Engineer: The target is a YlbF family regulator from Planctomycetota: MATKQEIMDAATKLGKLIADNPVGQKLEDAIKKLESDLDAQRAMNDYQRVIQALSEKEAAGQPIEVEEKQKLQTLQNAVMHNLTLQQFQIAQMDYLDLMREVDQVVSAQSTGQQAVSDAAQPAPAASPLINPNMM

The starting design is a 65-residue minibinder: SEKKIRLLEIIFEINEILLYGPAFVAYIQSDDPGSEKGKEKLKEAKKRAKESSRRFASNLSFFLP

Here is the predicted structure of the unmutated complex.
Amino acid sequence: MATKQEIMDAATKLGKLIADNPVGQKLEDAIKKLESDLDAQRAMNDYQRVIQALSEKEAAGQPIEVEEKQKLQTLQNAVMHNLTLQQFQIAQMDYLDLMREVDQVVSAQSTGQQAVSDAAQPAPAASPLINPNMM
Amino acid sequence: SEKKIRLLEIIFEINEILLYGPAFVAYIQSDDPGSEKGKEKLKEAKKRAKESSRRFASNLSFFLP
Repeated sequence: MATKQEIMDAATKLGKLIADNPVGQKLEDAIKKLESDLDAQRAMNDYQRVIQALSEKEAAGQPIEVEEKQKLQTLQNAVMHNLTLQQFQIAQMDYLDLMREVDQVVSAQSTGQQAVSDAAQPAPAASPLINPNMM
Repeated sequence: SEKKIRLLEIIFEINEILLYGPAFVAYIQSDDPGSEKGKEKLKEAKKRAKESSRRFASNLSFFLP
């Protein structure tokens, strides 16, 4: 019977593996670069501020002027072409993909999905994982 | 720590705006601004951006020192 301490020890080992993995390192590097890149932060803040202002205008039923649309497009282009923000987006996507796969493996083990194979017992419903004796 | 909490807030905000911003720009520039379909699409995009950002920040909090 596994103890809580054994579970926490395994989680600690997993955390260290993720941090030492190229995906974890890439995310850490992207975050550090973003934290020190004031131009990227300013571009993001300006984009967010204008989006908020125009969102309030739209909600109030006020028309959005051509100049305002052009400014928003300019800010979006600045954000979308910022290398620090691009690096962050890519690293984030890869990290979330890894964490999704980790979660799937953990869930499969903890819900007893492996127990289907342990149940070389006469099986439940006509699952393909049931003993091929039915063939 | 306060530094970790502030960093997670910044990451949450960046992730949210990077996901939501393009949807807002497309909505504002559409030929039919203010349509029910367009408003629903924008609302859904904002909800998805917030959900993604919350998941990302939560996962990152677990593994940051």

Where do they meet?

Analyst: Along a largely helical surface of the target. The binder's first helix runs from target Ile31 past Phe88 and Met44 to Ile51 and Leu72, with hydrogen bonds to Gln92, Glu58 and Gln73. Its second helix lies against target Leu27, Tyr95 and Leu96. All structures and binding effects here are computed, with nothing measured. Each variant is compared with the template, the best design so far.

Engineer: What do Phe24Met and Val25Ile do in the first helix?

Analyst: They are predicted to weaken binding greatly. In the template, binder Phe24 sits among target Ile51, Leu54, Ser55 and Leu72, and Val25 touches Leu72 and Gln76. The variant cannot be placed reliably, so its contacts are unknown. Flexible methionine may be a poor substitute for a flat ring, or isoleucine may crowd its neighbors.

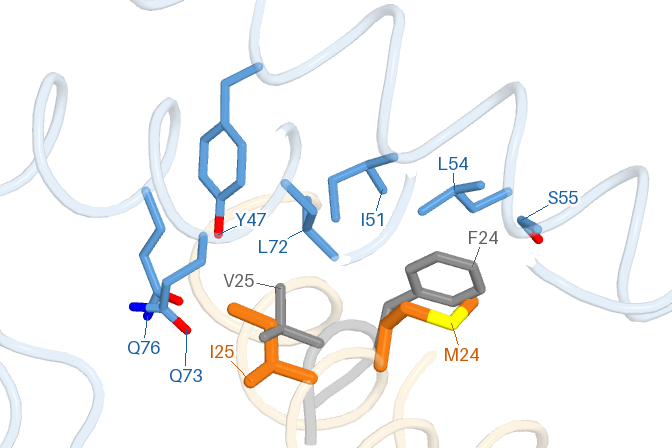
Phe24Met and Val25Ile near target Ile51, Leu54 and Leu72, with old side chains gray, new ones orange and target residues blue. Throughout, dashed lines are the polar contacts of just the one model drawn; a bond that most other predictions lack is treated as absent in the text.

Engineer: And Glu13Asp?

Analyst: Predicted binding is essentially unchanged. Binder Glu13 only grazes target Gln48, and the shorter aspartate has no lasting contact, so there is probably little to lose. Binder Leu18 picks up target Met44 without evident benefit.

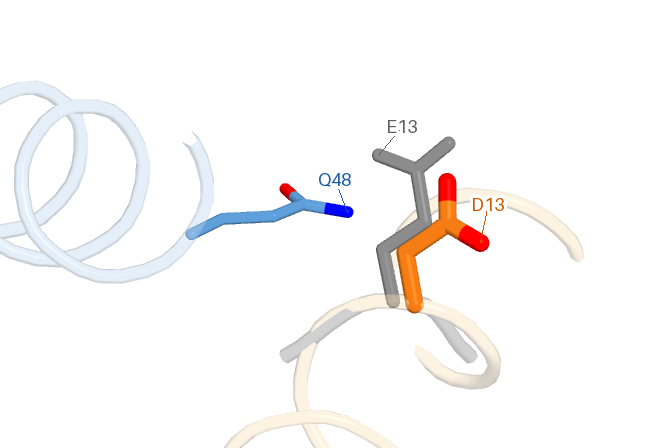
Glu13Asp beside target Gln48.

Engineer: How about Lys3His with Phe56Leu?

Analyst: That variant performs like the template in silico. Binder Lys3 brushes target Glu35, which histidine does not hold. In the second helix, Leu56 keeps target Gln92, Tyr95 and Leu96 but gives up the ring's contacts with Leu27 and Phe88, suggesting that the ring is dispensable. Binder Arg55 also comes near the like-charged target Arg100.

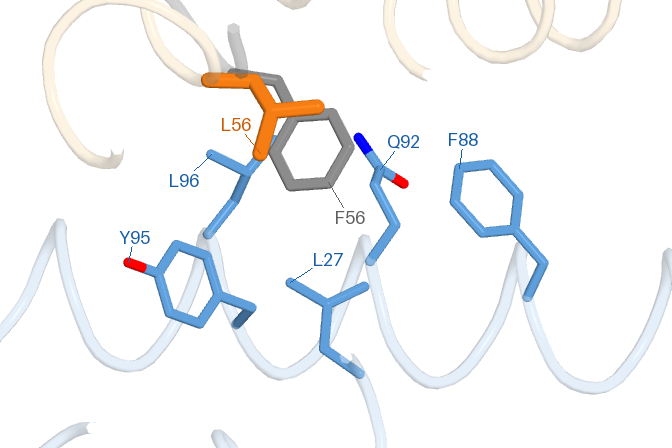
Phe56Leu among target Leu27, Phe88, Gln92, Tyr95 and Leu96.

Engineer: What happens with Ile14Leu and Ile28Gln?

Analyst: The pair is predicted to destabilize the complex. Binder Leu14 retains target Met44 and Phe88 but trades Leu34 for Leu85. Gln28 keeps target Ile64, leaves Lys69 and hydrogen-bonds to Glu58, while binder Tyr20 gains a bond to target Ser55. Such bonds compete with water and may not repay the altered packing, though either mutation could be responsible.

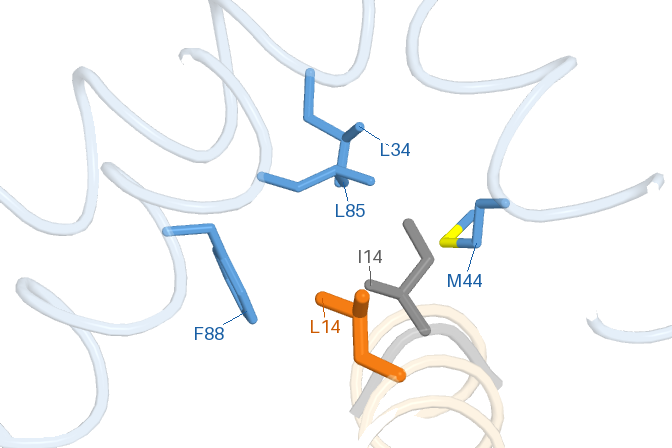
Ile14Leu with target Leu34, Met44, Leu85 and Phe88.

Engineer: And Ile14Val together with Tyr20Arg?

Analyst: This variant is predicted to bind more weakly. Valine is a carbon smaller, and binder Val14 loses target Leu34 and Met44, keeping only Phe88. Arg20 drops the tyrosine's contact with target Ile51. Binder Ile11, Ile17 and Phe56 shed packing too, so the fit appears to loosen beyond the two mutated sites.

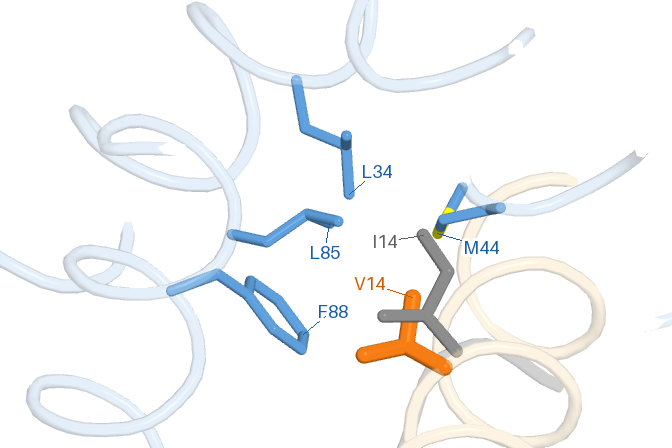
Ile14Val with target Leu34, Met44, Leu85 and Phe88.

Engineer: What about Asn59Gln and Pro65Gln, toward the binder's C-terminus?

Analyst: They leave the complex's predicted stability about the same. Binder Asn59 skims target Tyr95, Leu96 and Met99. The longer glutamine rests against Met99 and makes a backbone hydrogen bond with Tyr95, yet brings no clear gain. Binder position 65, in a loop, stays off the target with either residue.

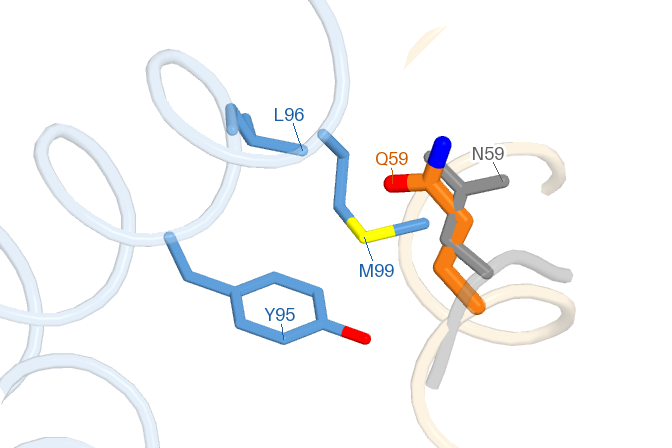
Asn59Gln near target Tyr95, Leu96 and Met99.

Engineer: What does Tyr20Lys do alone?

Analyst: It underperforms in silico. The ring of binder Tyr20 lies against target Ile51, whereas lysine finds no stable partner. A flexible, charged chain probably covers that hydrophobic side chain poorly, which also fits the arginine variant.

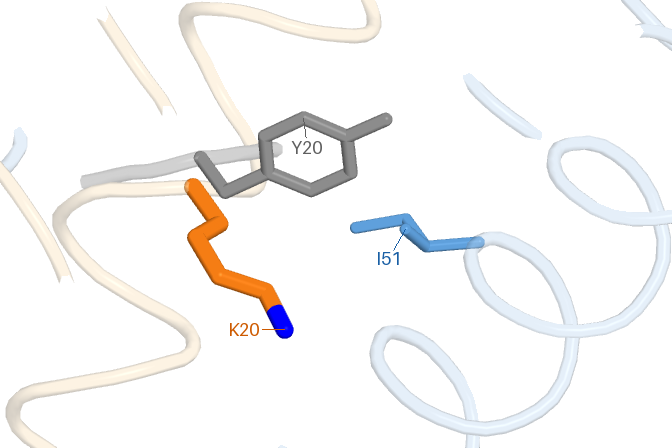
Tyr20Lys beside target Ile51.

Engineer: And Ile28Leu?

Analyst: It makes no real difference to predicted binding. Binder Leu28 holds target Ile64 but releases Lys69, while binder Leu18 gains target Met44 and Phe88. This site seems to accept either branching pattern in a hydrophobic side chain of this size.

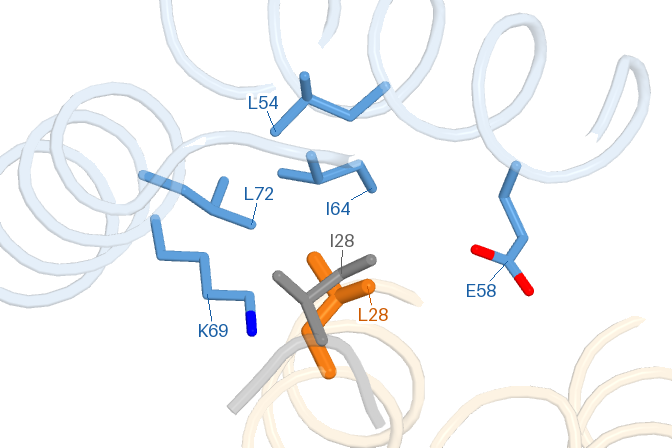
Ile28Leu with target Glu58, Ile64, Lys69 and Leu72.

Engineer: How do Glu13Met and Gln29Met fare?

Analyst: The variant is predicted to bind about as tightly as the template. Binder Met13 reaches target Met44, and Met29 replaces the hydrogen bond to target Gln73 with packing against Gln73 and Lys69. Binder Leu18 and Val25 add contacts, but Ile17 loses target Ile51. Gains and losses may simply cancel.

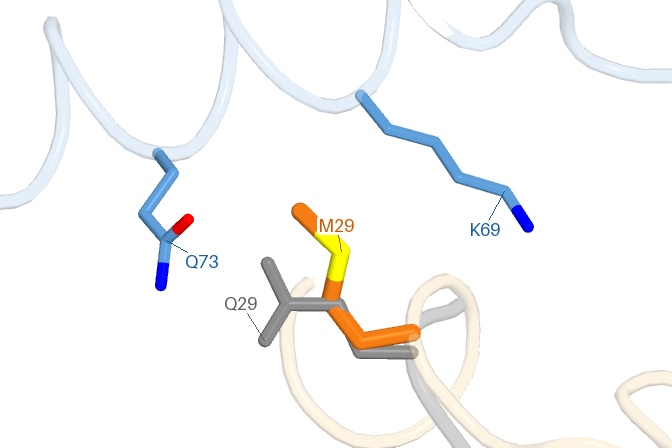
Gln29Met beside target Lys69 and Gln73.

Engineer: What about Phe63Leu, late in the second helix?

Analyst: It is predicted to strengthen binding. Binder Phe63 touches target Ile18 and Tyr95. Leucine keeps both and adds Ala19, Gly24 and Leu27, and binder Leu18 gains target Phe88. Alanine and glycine leave room near the target's backbone, where a compact branched side chain plausibly settles better than a rigid ring. This variant becomes the template.

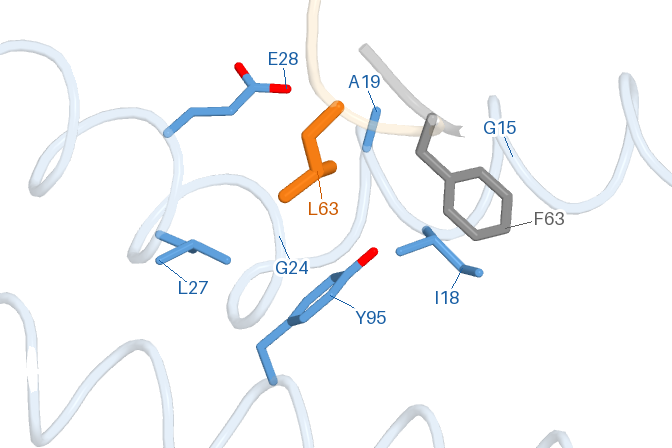
Phe63Leu among target Ile18, Ala19, Gly24, Leu27 and Tyr95.

Engineer: And Tyr20Leu on that template?

Analyst: Binding is predicted to weaken. Leucine fails to keep binder Tyr20's contact with target Ile51. Binder Ile17 also loses Ile51, and Ile28 loses a backbone hydrogen bond with target Lys69. Since leucine, lysine and arginine all miss Ile51, the ring's shape and reach seem to matter more than hydrophobicity alone.

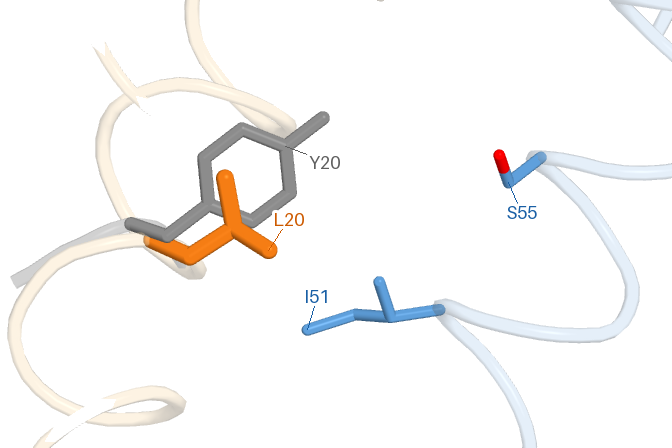
Tyr20Leu near target Ile51 and Ser55.

Engineer: What comes of Arg48Glu with Leu60Ile?

Analyst: Together they outperform the template in silico and are carried forward. Binder residue 48 reverses charge but has no persistent target contact either way. Residue 60 moves from target Leu27 and Ile31 to Tyr95, and binder Leu64 takes up Ile31. Meanwhile binder Phe56 loses target Tyr95, and Asn59 and Phe62 lose Met99. These contacts don't explain the gain, and neither mutation can be credited alone.

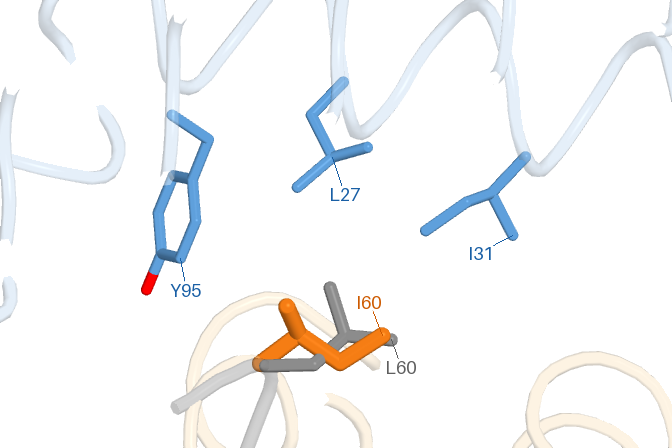
Leu60Ile with target Leu27, Ile31 and Tyr95.

Engineer: How does Phe56Tyr compare?

Analyst: It is predicted to destabilize the complex. Binder Tyr56 keeps target Gln92 and Leu96 but loses Leu27 and Phe88, and the binder shifts, rearranging contacts as far away as its Ile28. The earlier leucine variant loses the same target residues without penalty, so the likelier cause is difficulty accommodating a hydroxyl on a rigid ring.

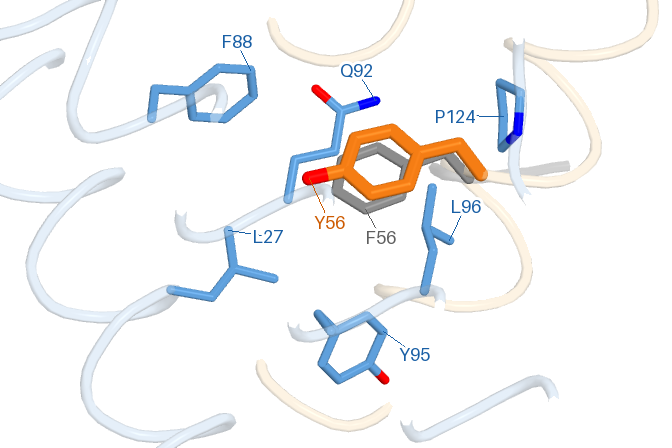
Phe56Tyr among target Leu27, Phe88, Gln92, Tyr95 and Leu96.

Engineer: And Ser52Thr with Phe56Arg?

Analyst: This variant is predicted to bind more tightly, and it becomes the template. Binder Ser52 has no regular partner, while threonine lightly touches target Met134. Arg56 leaves target Leu27, Phe88 and Gln92, keeps Leu96, and lies against Met135, hydrogen-bonding to its backbone. Unlike tyrosine, arginine can bend, perhaps carrying its polar tip toward the target's tail. Binder Ile14, Asn59 and Ile60 also gain target Leu85, Leu96 and Leu27, respectively. Each mutation's share is unknown.

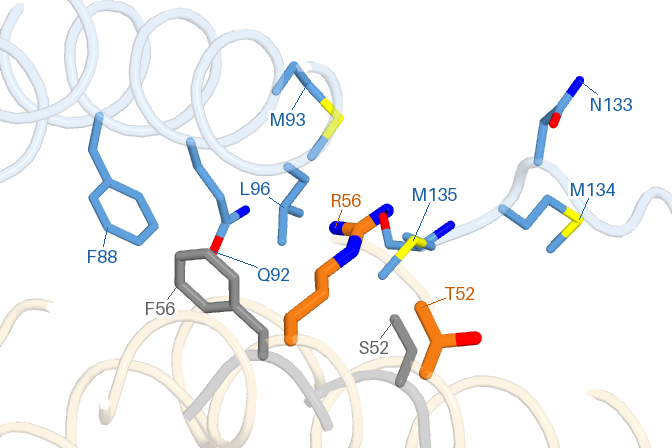
Phe56Arg and Ser52Thr near target Leu96, Met134 and Met135.

Engineer: What does Ile11Val do in the first helix?

Analyst: It is predicted to neither strengthen nor weaken binding appreciably. Valine preserves binder Ile11's contacts with target Ile31 and Phe88. Binder Arg6 gains a salt bridge to target Glu35, which Ile10 now touches too, while Arg56 lets go of Met135. Either these changes offset each other or the tail contact is worth little. The template keeps Ile11.

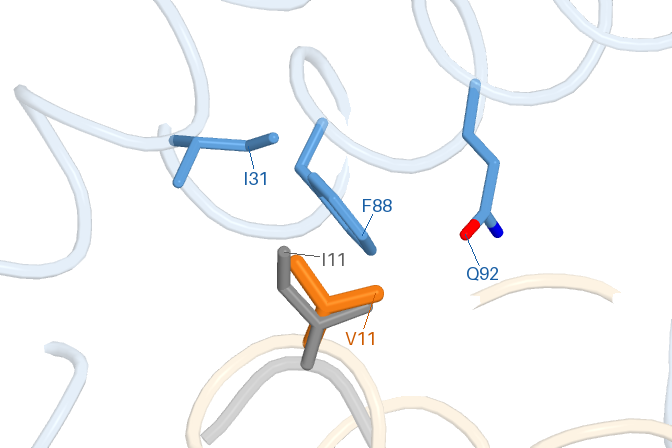
Ile11Val with target Ile31, Phe88 and Gln92.

Engineer: And Leu7Phe with Ile60Val?

Analyst: They underperform in silico. Binder Phe7 touches target Ile31 and Glu35 just as leucine does, so its bulk finds no new partner. Val60 retains target Leu27 and Tyr95 but loses Gln92, and binder Arg56 stops packing against target Met135. Thinner packing at 60 is a plausible cause, though the ring at 7 could contribute.

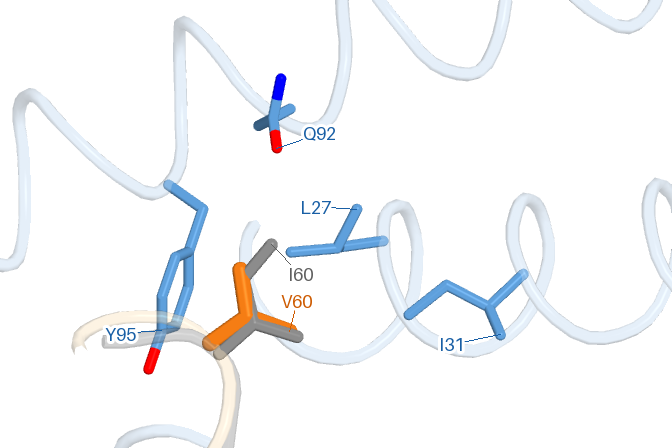
Ile60Val with target Leu27, Ile31, Gln92 and Tyr95.

Engineer: Which design comes out best overall?

Analyst: The one carrying Arg48Glu, Ser52Thr, Phe56Arg, Leu60Ile and Phe63Leu, all in the second helix. It is predicted to bind far more tightly than the starting design, with a confidently modelled interface.

Its sequence is: SEKKIRLLEIIFEINEILLYGPAFVAYIQSDDPGSEKGKEKLKEAKKEAKETSRRRASNISFLLP

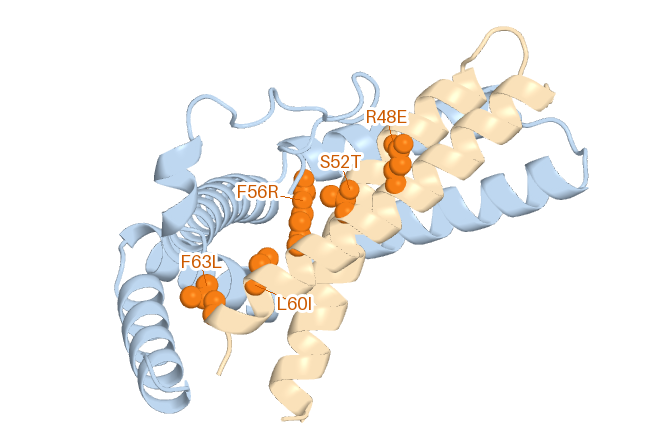
The final complex, with the target pale blue, the binder pale orange and side chains that differ from the start shown as orange spheres.

Engineer: So what does this target want from a binder?

Analyst: The predictions favor keeping the first helix's hydrophobic face: binder Leu7, Ile11, Ile14 and Ile17 across target Ile31, Phe88 and Met44, then aromatic Tyr20 and Phe24 by target Ile51, with Val25 against Leu72. Binder Asn15, Tyr27 and Gln29 supply hydrogen bonds, though Gln29 appears replaceable. Binder position 11 tolerates valine, and 28 accepts leucine.

On the second helix, they favor compact leucine at 63, against target Ala19, Gly24 and Leu27. Isoleucine at 60 and flexible arginine at 56 are favored too, but on evidence shared with Glu48 and Thr52, respectively.

The clearest things to avoid are lysine or leucine at binder position 20 and tyrosine at 56. Paired mutations also argue for caution about changing 14, putting glutamine at 28, enlarging 7 while shrinking 60, and especially combining methionine at 24 with isoleucine at 25.